# Nanobody substitutions against an S4 domain-containing protein

An aspartate on a helix, flanked by small hydrophobic residues, marks this site on the RNA-binding S4 domain-containing protein from Actinomycetes. The binder is a 115-residue nanobody. All structures and binding outcomes here are computational estimates, and none has been measured.

Target sequence: MAHPGTEPVDVPIRDTAIRLGQFLKLSGLIDSGADAKAVIANGLVTVNGEVENRRGRQLQPADVVMFAGRGARVAAG

Starting nanobody: EVQLVESGGGLVQAGESLRLSCAASGSVSRILEMGWYRQPPGKQREGVAAIIMDRILKYAESVKGRFAISKANAKNTVYLQMNSLRPEDTAVYYCKVLLRSGAYWGQGTQVTVSS

This is the structural model for those sequences.
């Protein structure tokens, strides 16, 4: 069950898209790429309210990522 | 090489309580998730309760308000307090720990709730 605990923080990206694993690090939701790989593969991360198991999922502006009660929204640079 | 030891299961009557414990030992690194899953007779394994990144508690809807998860971090041990047990809580309960290296599962402990 996904619980939005707080409003997602807007996080600008450099390019037109970003991979989920890269975004988790960029946003500060996860400090380590190894942790990101593990939590994504095990269903702990949602994109737009749905569980995403692919670390390479491409994200675009307006996509919302949630992990451990915290959220980040992809924003255009 | 992580070993998980569950304990505390058994046979109880509806309305009673049980407390499960699970101790993780061996090469236990940063724990990303630690908690409990259960497999009712003839059904698929389902999540029950977990502690994520040592801060977020997650519960299955069917157990909210009745079960409480806690963790003794110094012992890498997680506990599941199960109150107001119902026959539908009957299942084998499995401890899970998620590390960077992957998920590790305990052998399971039987919980049987009679009416």
């Amino acid at each position: 069950m996904a619980h939005p605990g707080t409003e997602p923080v807007d996080v600008p990206i450099r390019d037109t898209a970003i991979r989920l694993g890269q975004f988790l690090k960029l946003s500060g939701l996860i400090d380590s790429g190894a942790d990101a790989k593990a939590v994504i593969a095990n269903g702990l991360v949602t994109v737009n309210g749905e569980v995403e198991n692919r670390r390479g999922r491409q994200l675009q502006p307006a996509d919302v990522v949630m992990f451990a009660g915290r959220g980040a929204r992809v924003a255009a640079g | 090489e992580v070993q998980l030891v569950e304990s505390g299961g058994g046979l109880v009557q509806a309305g009673e309580s049980l407390r499960l414990s699970c101790a993780a030992s061996g090469s236990v690194s940063r724990i990303l998730e630690m908690g409990w899953y259960r497999q009712p007779p003839g059904k698929q394994r389902e999540g029950v309760a977990a502690i994520i990144m040592d801060r977020i508690l997650k519960y299955a809807e069917s157990v909210k308000g009745r079960f409480a998860i806690s963790k003794a971090n110094a012992k890498n041990t997680v506990y599941l307090q199960m109150n107001s047990l119902r026959p539908e809580d009957t299942a084998v309960y499995y401890c899970k720990v998620l590390l960077r290296s992957g998920a590790y599962w305990g052998q399971g402990t039987q919980v049987t709730v009679s009416s």

Numbering is sequential along each chain and follows no antibody scheme. The aspartate is target Asp35, which initially forms salt bridges with binder Arg30 in CDR1 and Arg100 in CDR3. The binder's CDR2 rests against target Phe67 and Ala68.

## 1. R55V

Binder Arg55, in CDR2, sits near the like charge of target Arg70. Replacing it with valine is predicted to hurt binding. The candidate cannot be placed reliably on the target, so contacts do not explain why removing an apparent repulsion costs something. Arg55 stays.

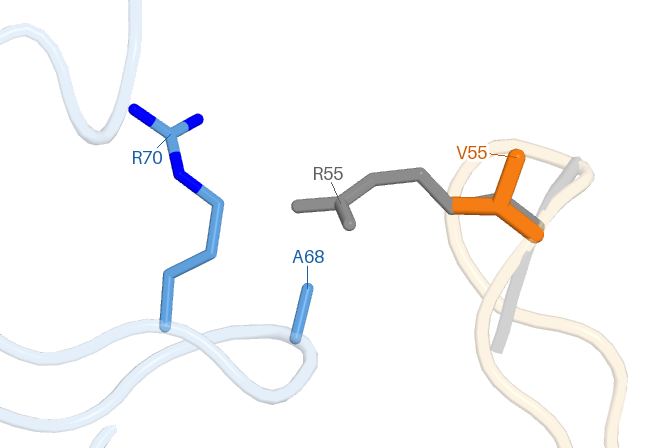
R55V laid onto the earlier pose, with the old side chain gray, the new one orange, and target Ala68 and Arg70 blue. In every panel, a dashed line is a polar contact in that particular model; the text follows the consensus of the predictions, so the two can differ.

## 2. L98G

In CDR3, binder Leu98 lies against target Asn42. Applied to the running best, L98G disfavors predicted binding and is dropped. The binding geometry is uncertain, but glycine may cost both side-chain packing and loop rigidity.

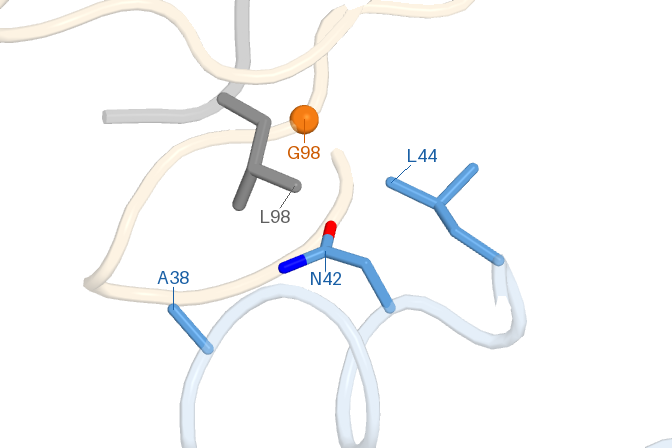
L98G beside target Ala38, Asn42 and Leu44.

## 3. E33M

Binder Glu33, in CDR1, contacts target Leu44. For E33M, computed binding is about steady. Methionine only grazes Leu44, which may be why its greater hydrophobicity brings no clear benefit. The starting design remains the running best.

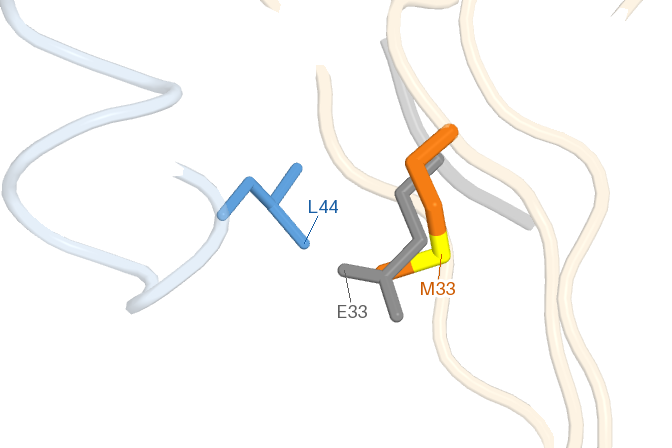
E33M next to target Leu44.

## 4. I56D

Binder Ile56, in CDR2, rests on target Ala68. The prediction flags I56D as a possible affinity gain. Aspartate keeps the same contact, so packing does not account for the result, though a negative charge may suit the neighborhood of binder Arg55 and target Arg70. I56D is carried forward.

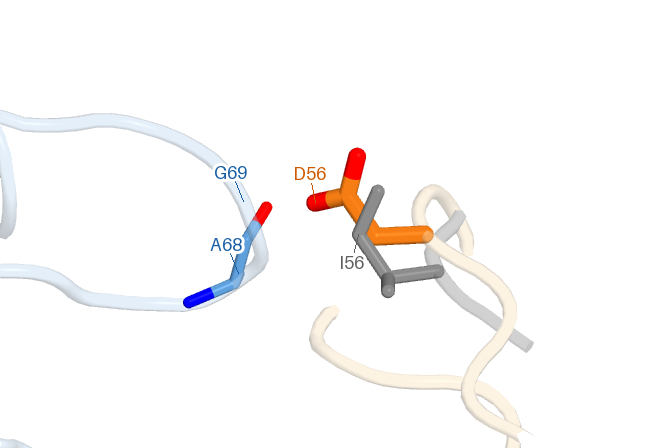
I56D with target Ala68 and Gly69.

## 5. L32N+I52L+A103H

Binder Leu32 in CDR1 contacts target Asp35 and Val39, Ile52 in CDR2 meets target Phe67 and Ala68, and Ala103 in CDR3 brushes target Asn42. This candidate is classed as strongly affinity-reducing in the prediction and is set aside.

No dependable binding arrangement emerges. Making position 32 polar or changing the branching at 52 could disturb hydrophobic packing, but the three effects cannot be separated.

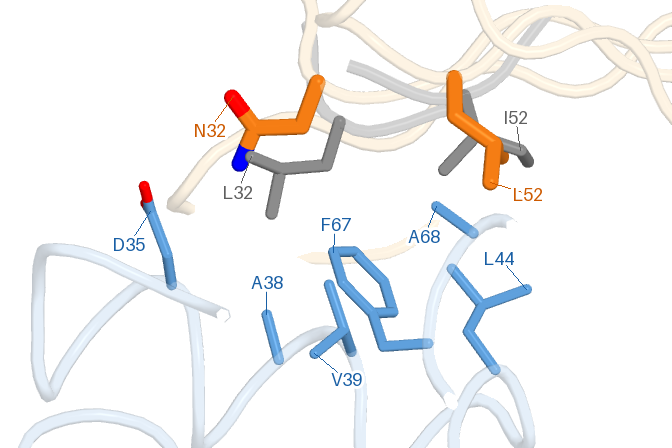
L32N and I52L laid onto the earlier pose, near target Asp35, Val39, Phe67 and Ala68.

## 6. L98M

Consider L98M, which replaces the binder leucine lying against target Asn42. It hurts modelled binding, and Leu98 is retained. The new contacts are unclear, but a flexible, unbranched methionine may fit the helix less well despite also being hydrophobic.

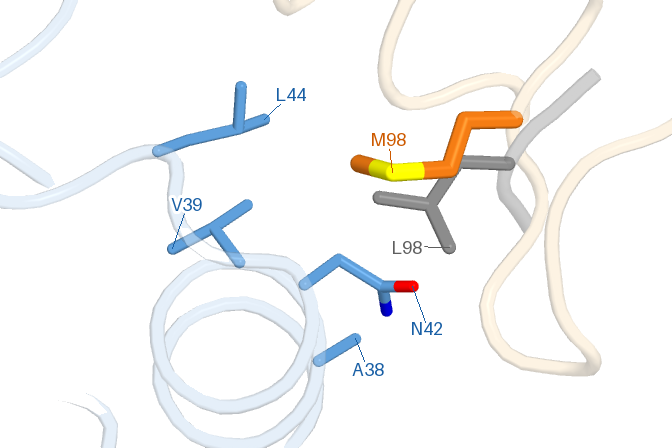
L98M with target Ala38, Val39, Asn42 and Leu44.

## 7. K96E

Binder Lys96, in CDR3, only just reaches target Asn42. Applied to the running best, K96E strongly disfavors predicted binding and is discarded. The model finds no convincing placement, and so light a contact does not explain the loss. Reversing the charge might unsettle CDR3 or weaken attraction to the site's acidic residues.

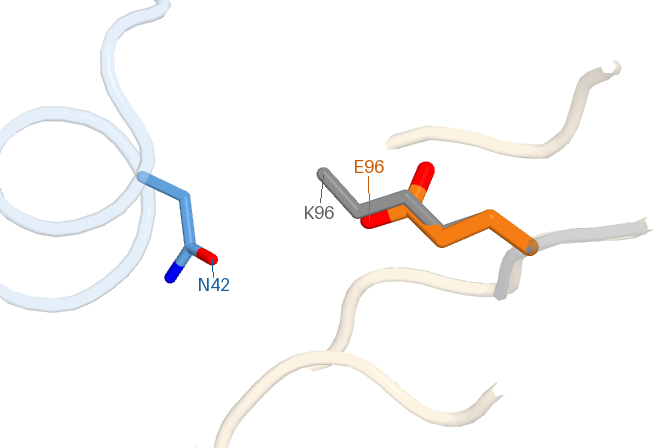
K96E laid onto the earlier pose, beside target Asn42.

## 8. M53Y

Binder Met53, in CDR2, leans on target Phe67. For M53Y, predicted binding is far higher.

Tyrosine keeps Phe67 and extends to target Ile30, Asp31 and Asp35, hydrogen-bonding to Asp35 and to the backbone of Asp31. An aromatic ring tipped with a hydroxyl appears well suited to this partly hydrophobic, partly polar patch. Elsewhere, binder Arg55 gains a salt bridge with target Asp31, and binder Leu98 picks up target Ala38. The running best is now M53Y+I56D.

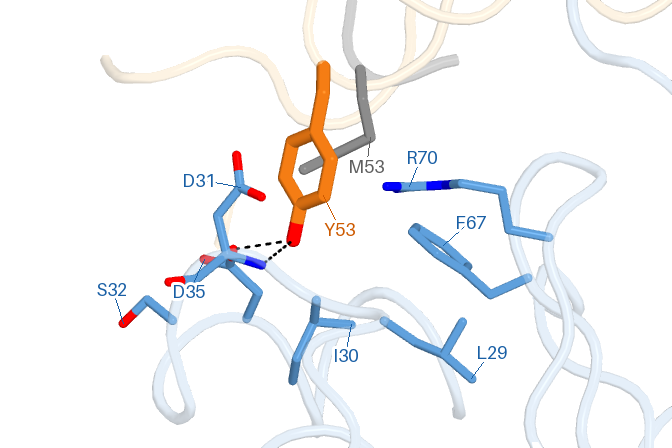
M53Y among target Ile30, Asp31, Asp35 and Phe67.

## 9. Y53L+R55K+R100T

Binder Tyr53 hydrogen-bonds to target Asp31 and Asp35, and Arg55 pairs with Asp31 near target Arg70. Binder Arg100 pairs with Asp35 and contacts target Ala34. The prediction flags this combination for a possible large affinity loss, and it is dropped.

The nanobody shifts. Leu53 contacts target Asp35, Val39 and Phe67 without hydrogen bonds, Lys55 keeps the Asp31 salt bridge, and Thr100 merely skims target Ala38. The lost polar contacts probably contribute, though no substitution is isolated.

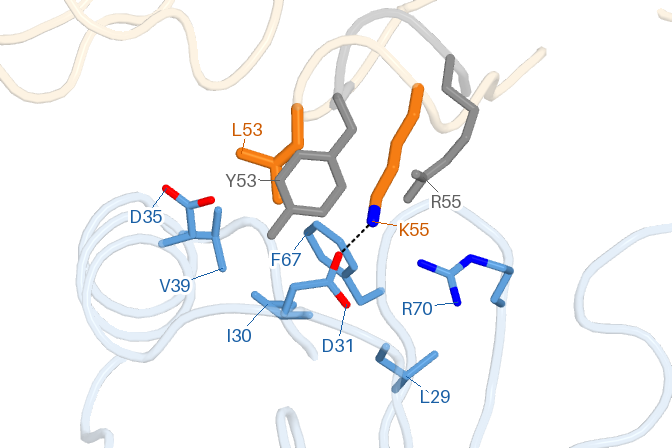
Y53L and R55K with target Asp31, Asp35, Val39 and Phe67.

## 10. L98I

Binder Leu98 now touches target Ala38 and Asn42. The computed classification of L98I is affinity-reducing. Isoleucine keeps Asn42 but trades Ala38 for target Leu44. Together with the glycine and methionine results, this suggests that leucine's particular shape matters. Leu98 stays.

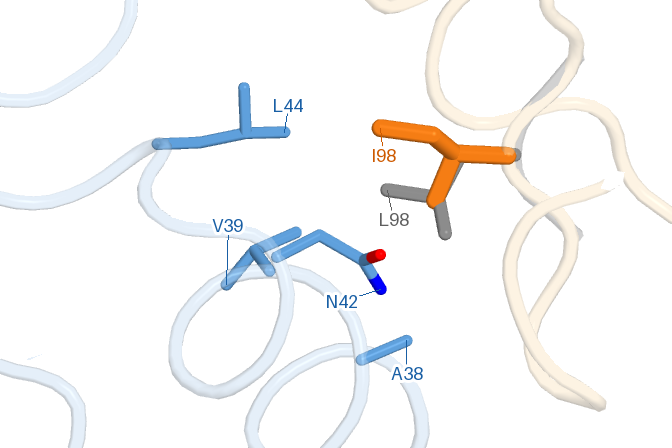
L98I alongside target Ala38, Val39, Asn42 and Leu44.

## 11. E33M+D56Y+R100Q

Binder Glu33 contacts target Leu44, while Asp56 rests on target Ala68 and by now forms a salt bridge with target Arg70. Binder Arg100 touches target Ala34 and pairs with Asp35. Replacing all three helps predicted binding.

Met33 makes only glancing contact with Leu44. Tyr56 lies against Ala68 and Arg70, and Gln100 keeps Ala34 while hydrogen-bonding to Asp35. Binder Lys96 gains a hydrogen bond to target Asn42, Leu98 reaches target Val39, and Arg55 is no longer close to target Arg70.

Added packing and hydrogen bonding may outweigh the lost salt bridges. E33M alone is roughly neutral in the starting design, but the individual shares here are unknown. All three substitutions join M53Y in the running best.

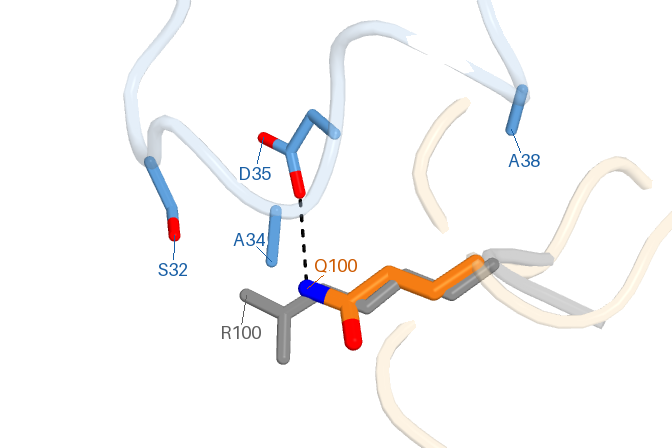
R100Q with target Ser32, Ala34, Asp35 and Ala38.

## 12. Y53H+Y56F+K96Q

Binder Tyr53 spans target Ile30, Asp31, Asp35 and Phe67. Binder Tyr56 covers target Ala68 and Arg70, and Lys96 hydrogen-bonds to target Asn42. Applied to the running best, these substitutions strongly disfavor modelled binding and are not kept.

The candidate's orientation is unresolved. Removing both hydroxyls and the lysine charge may weaken several polar interactions at once.

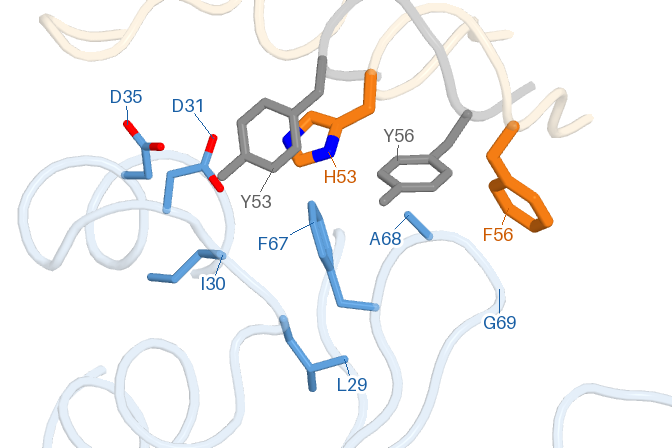
Y53H and Y56F near target Asp31, Asp35, Phe67 and Ala68.

## 13. R30Y+Y53Q+K96E

Binder Arg30 forms a salt bridge with target Asp35. Binder Tyr53 hydrogen-bonds to target Asp31 and Asp35, as Lys96 does to target Asn42. For this candidate, expected binding is far lower, and the running best stands.

There is no trustworthy complex to inspect. K96E is costly alone in an earlier background and may contribute again, so the result says little about Arg30 itself.

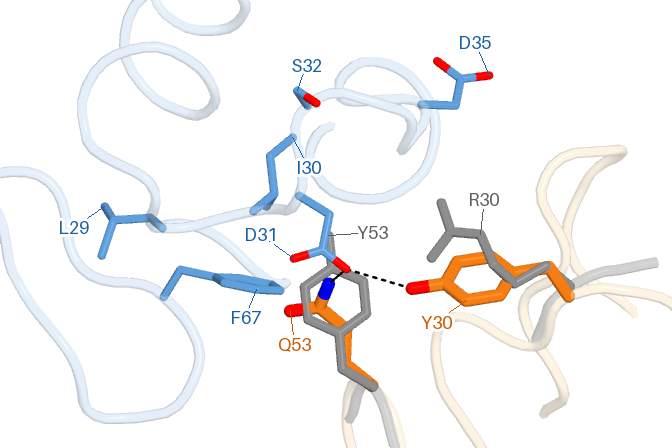
Y53Q and R30Y with target Ile30, Asp31, Asp35 and Phe67.

## 14. I52R+L98F+L99Y

Binder Ile52 sits against target Phe67 and Ala68. In CDR3, Leu98 contacts target Ala38, Val39 and Asn42, while Leu99 brushes Ala38. The prediction flags a possible large affinity loss, and the candidate is set aside.

Its position on the target is uncertain. All three replacements are bulkier and one brings charge to a hydrophobic contact, so crowding or charge burial is plausible.

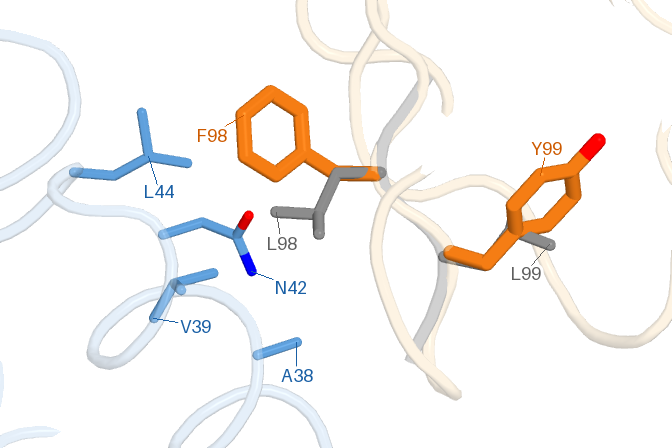
L98F and L99Y laid onto the earlier pose, by target Ala38, Val39, Asn42 and Leu44.

## 15. Y53L+R55K+L98K

Binder Tyr53 hydrogen-bonds to target Asp31 and Asp35, Arg55 pairs with Asp31, and Leu98 lies along target Ala38, Val39 and Asn42. The prediction classes this candidate as strongly affinity-reducing, and it is discarded.

The nanobody docks differently. Leu53 touches Asp35 and Val39, Lys55 pairs with both aspartates, and Lys98 scarcely reaches target Asn42 and Leu44. The extra salt bridge apparently cannot offset the lost tyrosine contacts and helix packing.

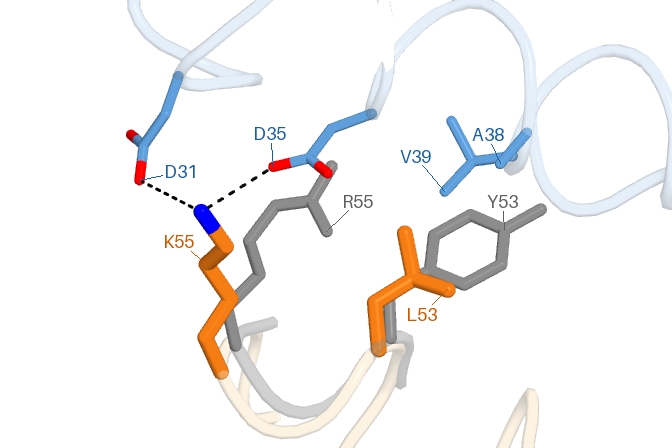
Y53L and R55K with the old binder laid onto the new pose, near target Asp31, Asp35, Ala38 and Val39.

## 16. Y53H

Consider Y53H alone, replacing the binder tyrosine that touches target Ile30, Asp31, Asp35 and Phe67. It greatly hurts predicted binding, so Tyr53 stays.

Histidine retains only Phe67 and makes neither hydrogen bond. Binder Arg55 loses its salt bridge to target Asp31, and Tyr56 trades target Arg70 for Gly69. Binder Leu32 and Ile52 gain contacts with target Val39 and Leu44, respectively, apparently without compensating. The likely lesson is that a polar ring is insufficient without tyrosine's reach and hydroxyl.

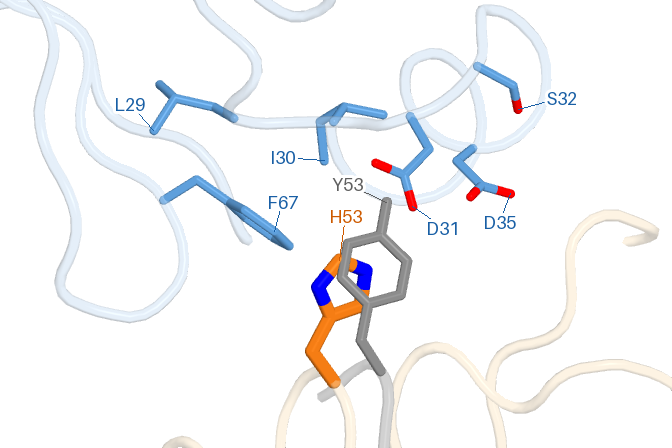
Y53H among target Ile30, Asp31, Asp35 and Phe67.

## What this target wants from a binder

The overall best is candidate 11, which carries E33M+M53Y+I56Y+R100Q relative to the start. It has a confidently modelled interface and far better predicted binding than the starting nanobody.

Final sequence: EVQLVESGGGLVQAGESLRLSCAASGSVSRILMMGWYRQPPGKQREGVAAIIYDRYLKYAESVKGRFAISKANAKNTVYLQMNSLRPEDTAVYYCKVLLQSGAYWGQGTQVTVSS

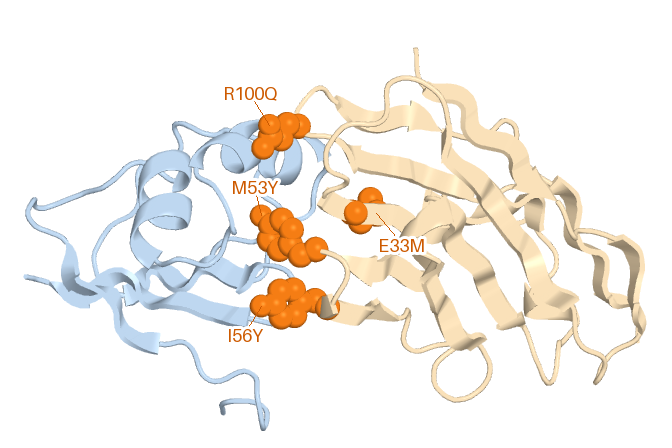
The whole final complex, with the target pale blue, the binder pale orange and side chains that differ from the start as orange spheres.

The predictions most clearly favor tyrosine at binder position 53, where it contacts target Ile30 and Phe67 and hydrogen-bonds to Asp35 and the Asp31 backbone. Around it in CDR2, the favored design has hydrophobic Ile52 on target Phe67 and Ala68, and positive Arg55 facing Asp31. At position 56, aspartate outperforms isoleucine, while tyrosine against target Ala68 and Arg70 is supported only as part of a combination.

Along the target helix, the predictions favor binder Leu98 against Ala38, Val39 and Asn42, with binder Lys96 donating a hydrogen bond to Asn42. Target Asp35 is met by the charge of binder Arg30, the packing of Leu32 and the amide of Gln100, although none of these is tested alone. Position 33 appears to tolerate either glutamate or methionine.

The predictions argue against histidine at 53, valine at 55, glutamate at 96, and glycine, methionine or isoleucine at 98. Every combination that removes Tyr53 or replaces Ile52 also fares far worse. At this site, even a chemically similar replacement needs checking for reach and shape.